# Shaping a minibinder against a DUF4349 protein

Our starting design is a helical minibinder of 68 residues that finds no convincing resting place on its target, a DUF4349 domain-containing protein from an unclassified Amycolatopsis. Every structure and binding verdict here comes from computation, not experiment.

Target, possibly one domain of the protein: MVTVAAGCGASPEAETVHAGREIRGQIELLRLVVTADRDSVPPVPSLSVTVRDAADELGSAGKDVGALTDDRARAALASITDRAVGLAHQLDDGLGDGTDAGLDRIDAQLRGIVGELARWGVTS

Starting binder: NDLVRRLVKKAGRKADPSENAQHLLLFAFYIAKKNGASIEEAREALKKLFMKLDKDDDVFEELAKKYF

Here is the predicted structure of the unmutated complex.
Amino acid sequence: MVTVAAGCGASPEAETVHAGREIRGQIELLRLVVTADRDSVPPVPSLSVTVRDAADELGSAGKDVGALTDDRARAALASITDRAVGLAHQLDDGLGDGTDAGLDRIDAQLRGIVGELARWGVTS
Amino acid sequence: NDLVRRLVKKAGRKADPSENAQHLLLFAFYIAKKNGASIEEAREALKKLFMKLDKDDDVFEELAKKYF
């Protein structure tokens, strides 16, 4: 049983939102890469570096997720992070070669993850 | 602009001013242009952060020209 000292630290909800904001930021960056790949404006090496950097940041965020005390939030954000990393690898693998349908599929899944984060209070 | 600021900070965190830092700056310029920034607006918004990278100003200007 936790003692009444809990008012001195961040709430489980606040910890969840903090970790989720980091994840959401990288997901939104991946969505901008989808747009950039469709536009064919930045060179593929630059898109690849940006995607790989986002994947690394998602890996780091996954460590913070592992420290969450709320078991349900920890499981949900871990699943979100793993899926986002997988989508980042799919995006990187197809840079410069993607079809509009393939890019739309990746973007739809990224958008769905943003919606899942919103259900955990991560709205910005 | 928040995303652009984050990309410039990521580029500045690279211990070595590597090709990776330049690629992140290129993407930051793309985003600034996509958001309607002119080359001057993008340059002004990034200038103080770029100066912290101790990069040659000519390299910054050449990168900016590619997207405007």

Each variant makes its replacements in the binder and is compared with the running best, initially this design.

## 1. R13E and Y30F

Arg13 lies in a loop and Tyr30 in helix 2, neither with reliable contacts. If we introduce R13E and Y30F, should we expect improvement?

Prediction: No, expect a decline. One replacement reverses a charge and the other removes a hydroxyl, but without a settled pose we cannot say which matters.

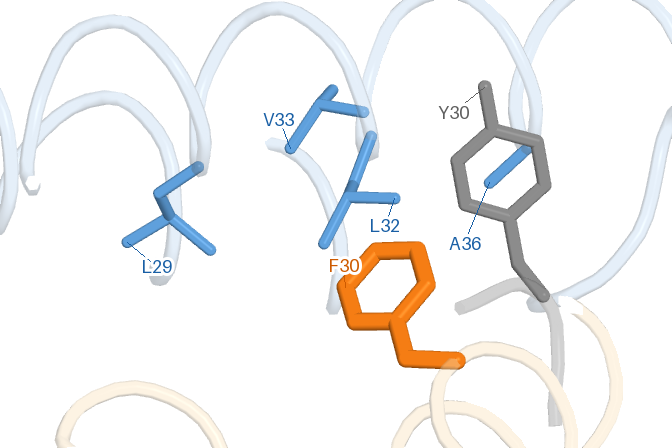
Y30F near target Leu29, Leu32, Val33 and Ala36, with the old binder overlaid on the new pose (old side chain gray, new orange, target blue). In every panel, a dashed line is a polar contact in that particular model; the text goes by what most predictions agree on, which may be fewer bonds.

## 2. R13K and Y67F

Tyr67, in helix 4, also has no known partner. Does binding rise after R13K and Y67F?

Prediction: No, it stays about flat. Both replacements are conservative, and the binder remains unplaced. We keep the starting design.

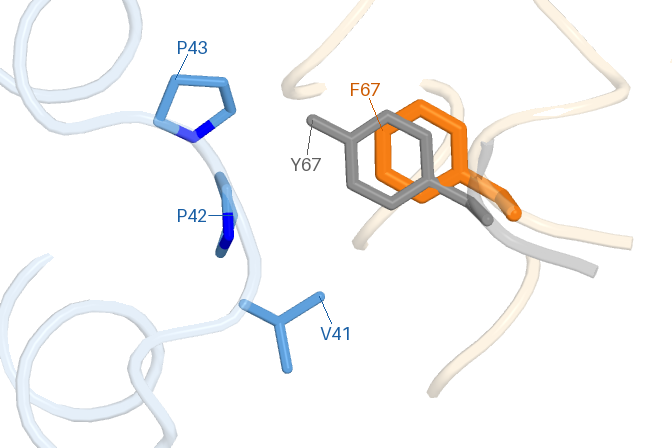
Y67F beside target Val41, Pro42 and Pro43.

## 3. F27K and Y30W

Phe27 and Tyr30 sit a turn apart on helix 2, without established contacts. What is the expected outcome of F27K and Y30W?

Prediction: Probably diminished binding. Trading one ring for a charge and enlarging the other yields no dependable pose, so contacts offer no explanation.

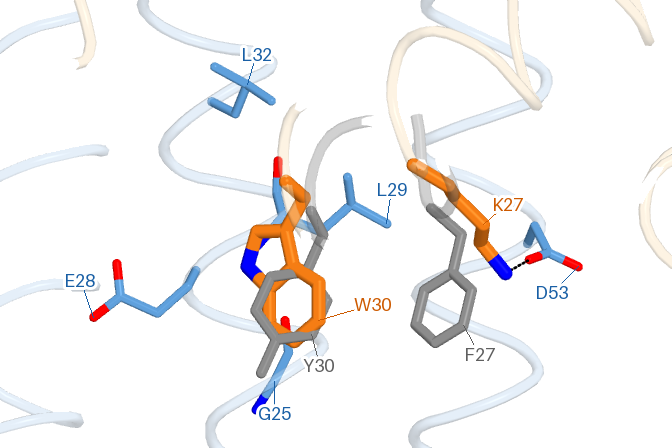
Y30W and F27K near target Glu28, Leu29, Leu32 and Asp53, with the old binder overlaid on the new pose.

## 4. R6L and L26D

Arg6 in helix 1 and Leu26 in helix 2 have no defined contacts either. True or false: R6L and L26D would cost the binder some binding.

Prediction: False; it gains a great deal and becomes the running best. The binder now settles, with Leu6 grazing the target's Gly25, Gln26 and Leu29, and Asp26 resting against the target's Ser46. Leucine plausibly suits the greasy Leu29, and aspartate a polar serine, though we cannot divide the credit.

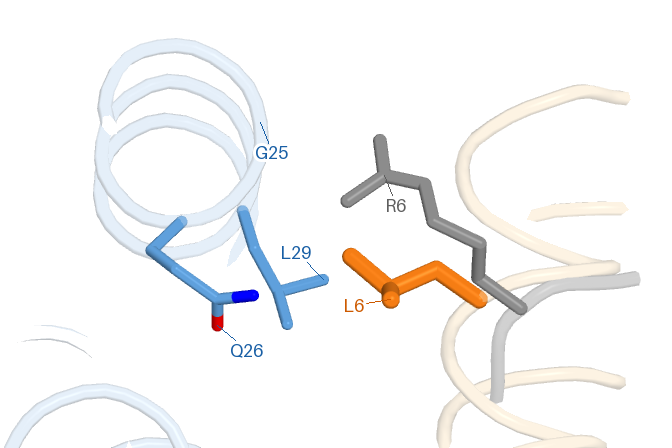
R6L beside target Gly25, Gln26 and Leu29.

## 5. R13Y and K66D

Arg13 now forms a salt bridge with the target's Glu57, while Lys66 in helix 4 brushes the target's Pro43. Should we expect R13Y and K66D to help?

Prediction: No, expect a decline. The pose becomes uncertain. Tyrosine cannot replace the charge pairing, and both replacements make the binder more negative against an acidic surface.

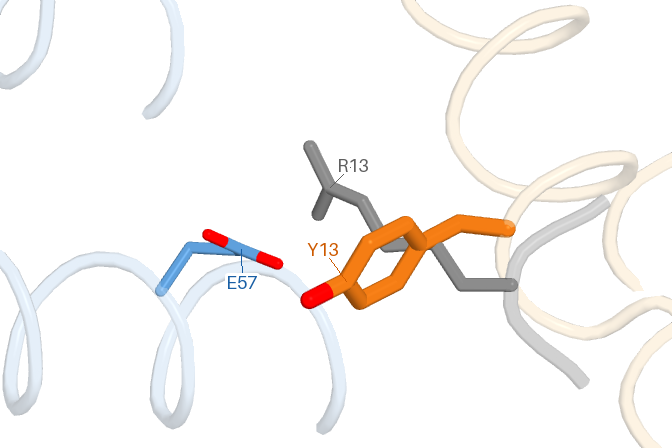
R13Y beside target Glu57.

## 6. H23K and F27V

On helix 2, His23 lies against the target's Pro45, Ser46 and Val49, hydrogen bonding to the serine. Phe27 spreads across the target's Leu29, Leu32, Val33, Ala36, Leu47 and Thr50. Determine whether binding rises after H23K and F27V.

Prediction: Yes, it rises, and both carry forward. Lys23 keeps the packing but loses the hydrogen bond, while Asp26 gains one to that same Ser46. Val27 touches only Ser46. Lost contacts hardly explain a gain, but perhaps the smaller side chain lets the helix seat better.

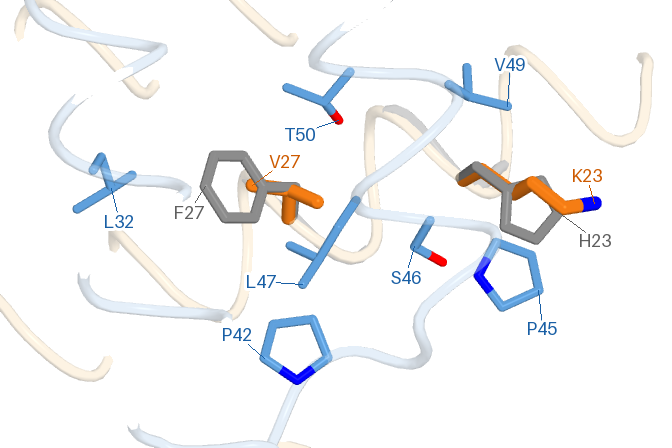
F27V and H23K among target Leu32, Pro45, Ser46, Leu47, Val49 and Thr50.

## 7. N20R and K33R

Also on helix 2, Asn20 touches the target's Val49, and Lys33 has no lasting partner. What should we expect from N20R and K33R?

Prediction: Probably improved binding, so this is the new running best. Arg20 keeps Val49 and forms a salt bridge with the target's Asp53, which the binder's Lys14 gives up. Tyr30 gains packing on the target's Asp39. Since Arg33 makes no steady contact, Arg20 is the likelier contributor, although it is not tested alone.

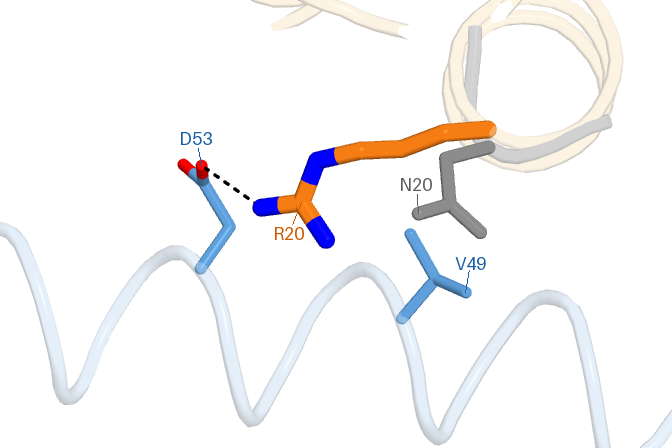
N20R beside target Val49 and Asp53.

## 8. K10Q and I31M

Lys10, on helix 1, hydrogen bonds to the target's Gln26, packs against its Leu29 and pairs with its Asp53. Ile31, on helix 2, leans on the target's Leu32. True or false: K10Q and I31M would weaken binding.

Prediction: True, much binding is lost. No reliable pose remains. Neutral glutamine cannot form the salt bridge, and flexible methionine may fit less snugly than branched isoleucine.

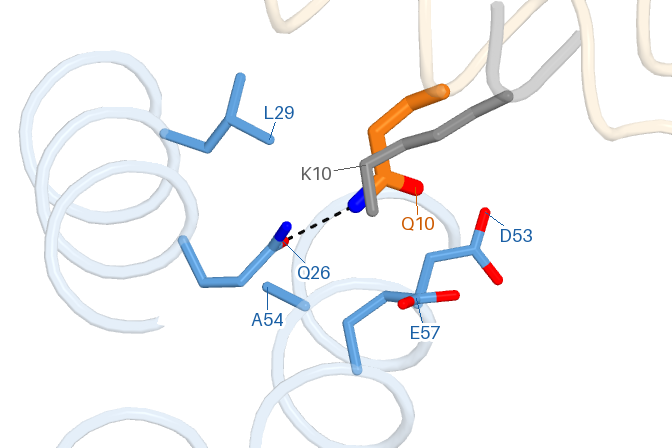
K10Q among target Gln26, Leu29, Asp53, Ala54 and Glu57.

## 9. L6M and Y30I

Leu6 only skims the target, whereas Tyr30 covers the target's Ala36, Asp39, Val41 and Pro42 and hydrogen bonds to Asp39. If we introduce L6M and Y30I, should the binder improve?

Prediction: No, expect a steep decline. The binder loses its defined position. Isoleucine has neither the broad ring nor the hydroxyl, which makes Y30I the stronger suspect.

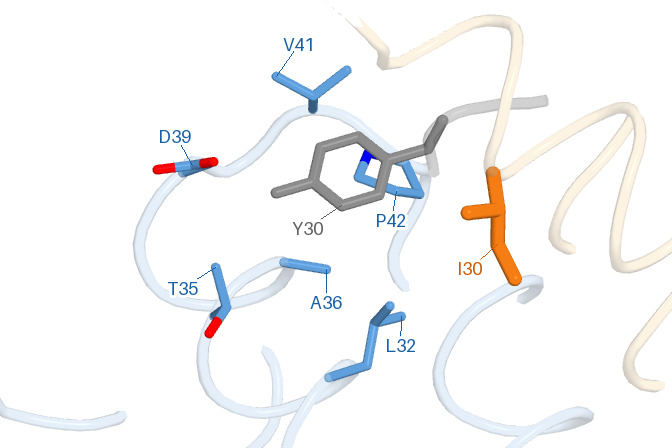
Y30I near target Ala36, Asp39, Val41 and Pro42, with the variant overlaid on the earlier pose.

## 10. L24F and K66I

Leu24, on helix 2, rests on the target's Val49 and Thr50; Lys66 now has no steady contact. Does binding rise after L24F and K66I?

Prediction: Yes, it rises, and we keep both. Phe24 holds those contacts and extends to the target's Asp53, although Lys10 slips off the target's Leu29. The larger ring may cover the target helix more fully. Ile66 has no lasting partner, so any contribution from it is probably indirect.

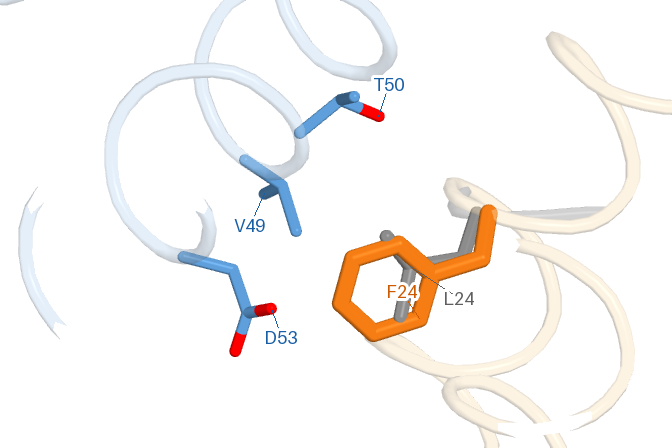
L24F beside target Val49, Thr50 and Asp53.

## 11. L3N and I31A

Leu3, on helix 1, packs against the target's Glu28, Leu29 and Leu32, sharing the last with Ile31. What is the expected outcome of L3N and I31A?

Prediction: Probably much diminished binding. The placement is no longer trustworthy. One side chain turns polar and the other shrinks, likely stripping hydrophobic cover from Leu32 on two sides.

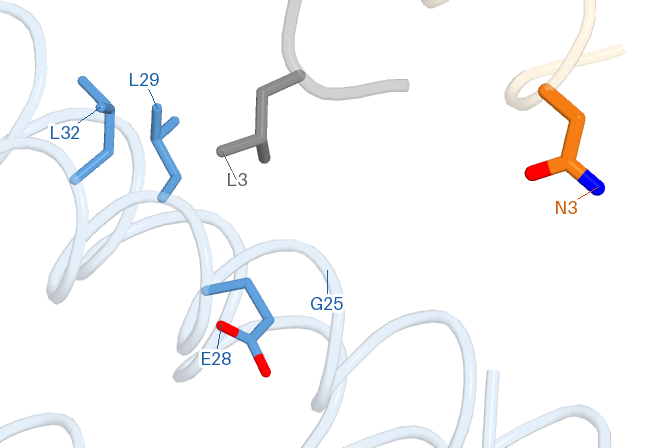
L3N near target Glu28, Leu29 and Leu32, with the variant overlaid on the earlier pose.

## 12. R13K and R20K

Arg13 now bridges the target's Asp53 and Glu57, and Arg20 also pairs with Asp53. True or false: R13K and R20K would cost binding.

Prediction: True, and the loss is large. Lys13 makes no steady contact, and Lys20 retains only its packing on the target's Val49. Charge alone seems insufficient: arginine's longer reach and broad, hydrogen-bonding tip probably engage these acids better.

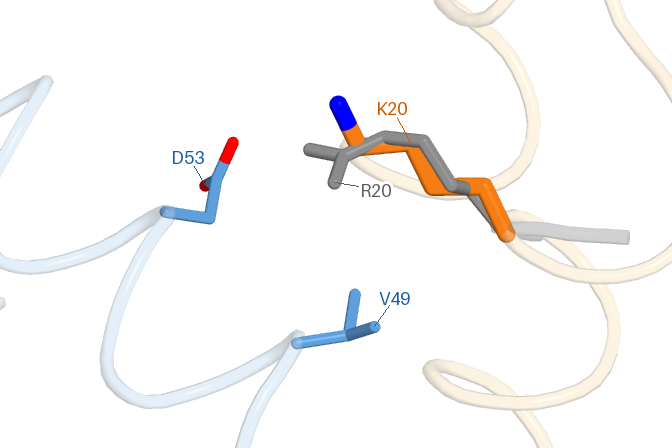
R20K beside target Val49 and Asp53.

## 13. Y30D and K34S

Tyr30 hydrogen bonds to the target's Asp39, and Lys34, a turn further along, forms a salt bridge with it. Should we expect improvement from Y30D and K34S?

Prediction: No, expect a sharp decline. The model cannot place this variant with confidence. Asp39 probably loses both partners and faces a like charge, while the ring's packing goes too.

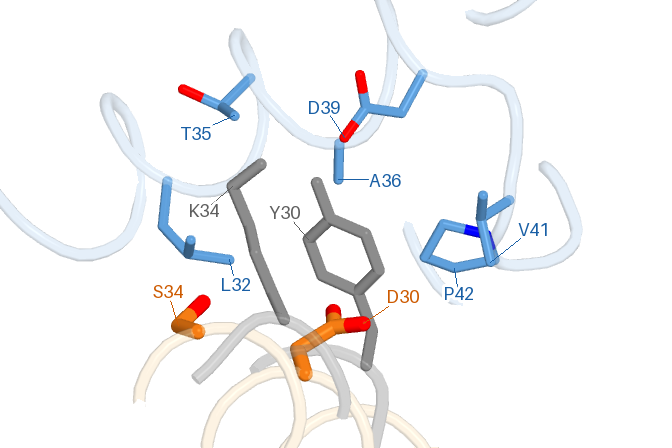
Y30D and K34S near target Ala36, Asp39, Val41 and Pro42, with the variant overlaid on the earlier pose.

## 14. L3N and G12N

Leu3 lies on the target's Glu28, Leu29 and Leu32; Gly12, ending helix 1, has no regular contact. Determine whether binding rises after L3N and G12N.

Prediction: No, it falls. Asn3 still touches both leucines but loses Glu28, and Asn12 finds no steady partner. A polar amide is probably a poor match for this greasy patch, though replacing glycine could also affect the backbone.

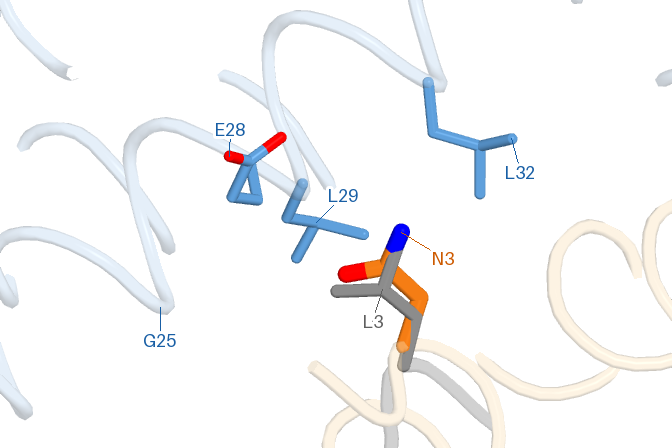
L3N beside target Gly25, Glu28, Leu29 and Leu32.

## 15. L3N and K23D

Leu3 covers the same patch, while Lys23 stretches over the target's Pro45, Ser46 and Val49. What should we expect from L3N and K23D?

Prediction: Probably far weaker binding. The pose becomes unreliable. The fall exceeds that with L3N and G12N, suggesting that K23D adds harm: aspartate lacks lysine's long carbon chain and brings negative charge toward an acidic target.

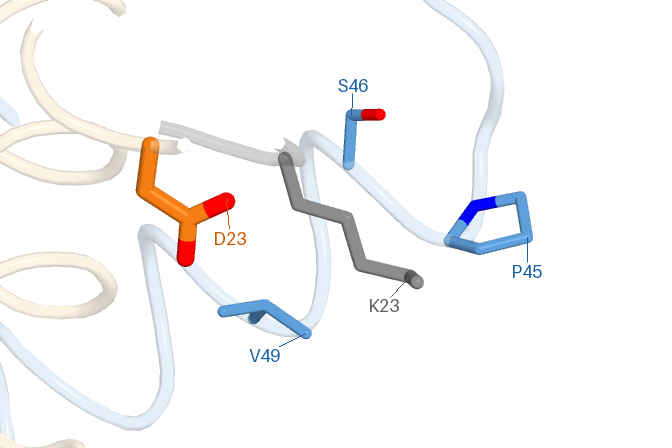
K23D near target Pro45, Ser46 and Val49, with the variant overlaid on the earlier pose.

## 16. L3Y and R13K

Leu3 contacts the target's Glu28, Leu29 and Leu32, and Arg13 spans its Asp53 and Glu57. True or false: L3Y and R13K would reduce binding.

Prediction: True, by a wide margin. Tyr3 keeps Glu28 and Leu32 but trades Leu29 for the target's Gly25, and Lys13 pairs only with Glu57. The ring may be too bulky, and lysine again appears unable to span both acids.

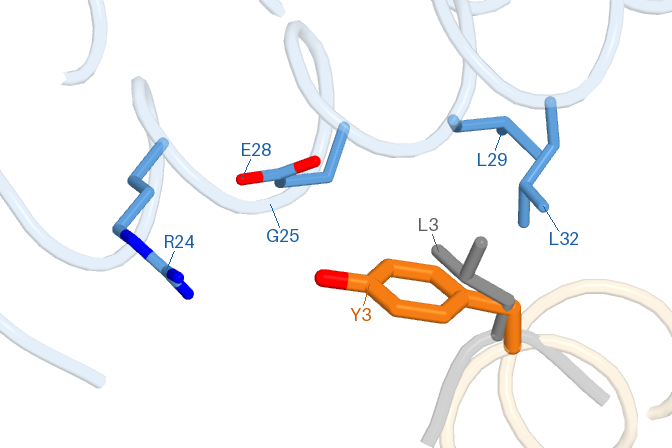
L3Y among target Arg24, Gly25, Glu28, Leu29 and Leu32.

## What this target wants

The best design is variant 10, carrying R6L, N20R, H23K, L24F, L26D, F27V, K33R and K66I. It has a confidently modelled interface and is predicted to bind far better than the start.

Final binder: NDLVRLLVKKAGRKADPSERAQKFLDVAFYIARKNGASIEEAREALKKLFMKLDKDDDVFEELAKIYF

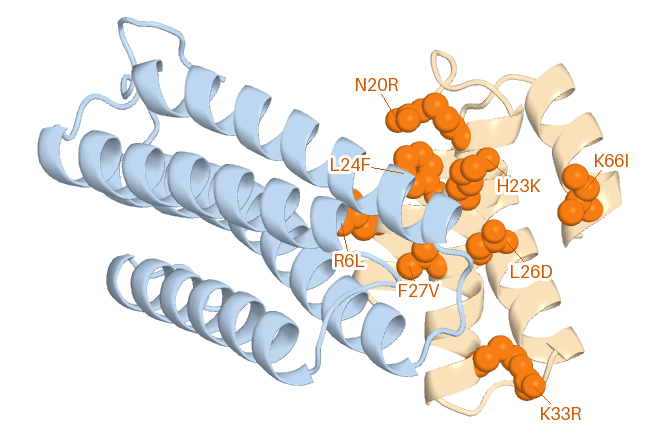
The final complex, target pale blue and binder pale orange, with side chains that differ from the start as orange spheres.

Because replacements come in pairs, preferences at single positions are inferences. The predictions favor positive charge facing the target's Asp53 and Glu57, supplied by Lys10, Arg13 and Arg20, with arginine preferred to lysine at the latter two. The binder's Asp16 sits close to Asp53, a possible repulsion left untested.

They also favor aliphatic side chains, Leu3, Leu7 and Ile31, over the target's Leu29 and Leu32, with Leu6 at the rim. Along the target helix from Pro45 to Thr50, they favor a long Lys23, an aromatic Phe24, a small Val27 and an Asp26 that hydrogen bonds to Ser46. The target's Asp39 is served by the binder's Tyr30 and Lys34.

The predictions discourage polar or bulky residues at binder position 3, shrinking Ile31, removing Tyr30's ring, putting aspartate at 23 or 30, and neutralizing the side chains that pair with the target's acids.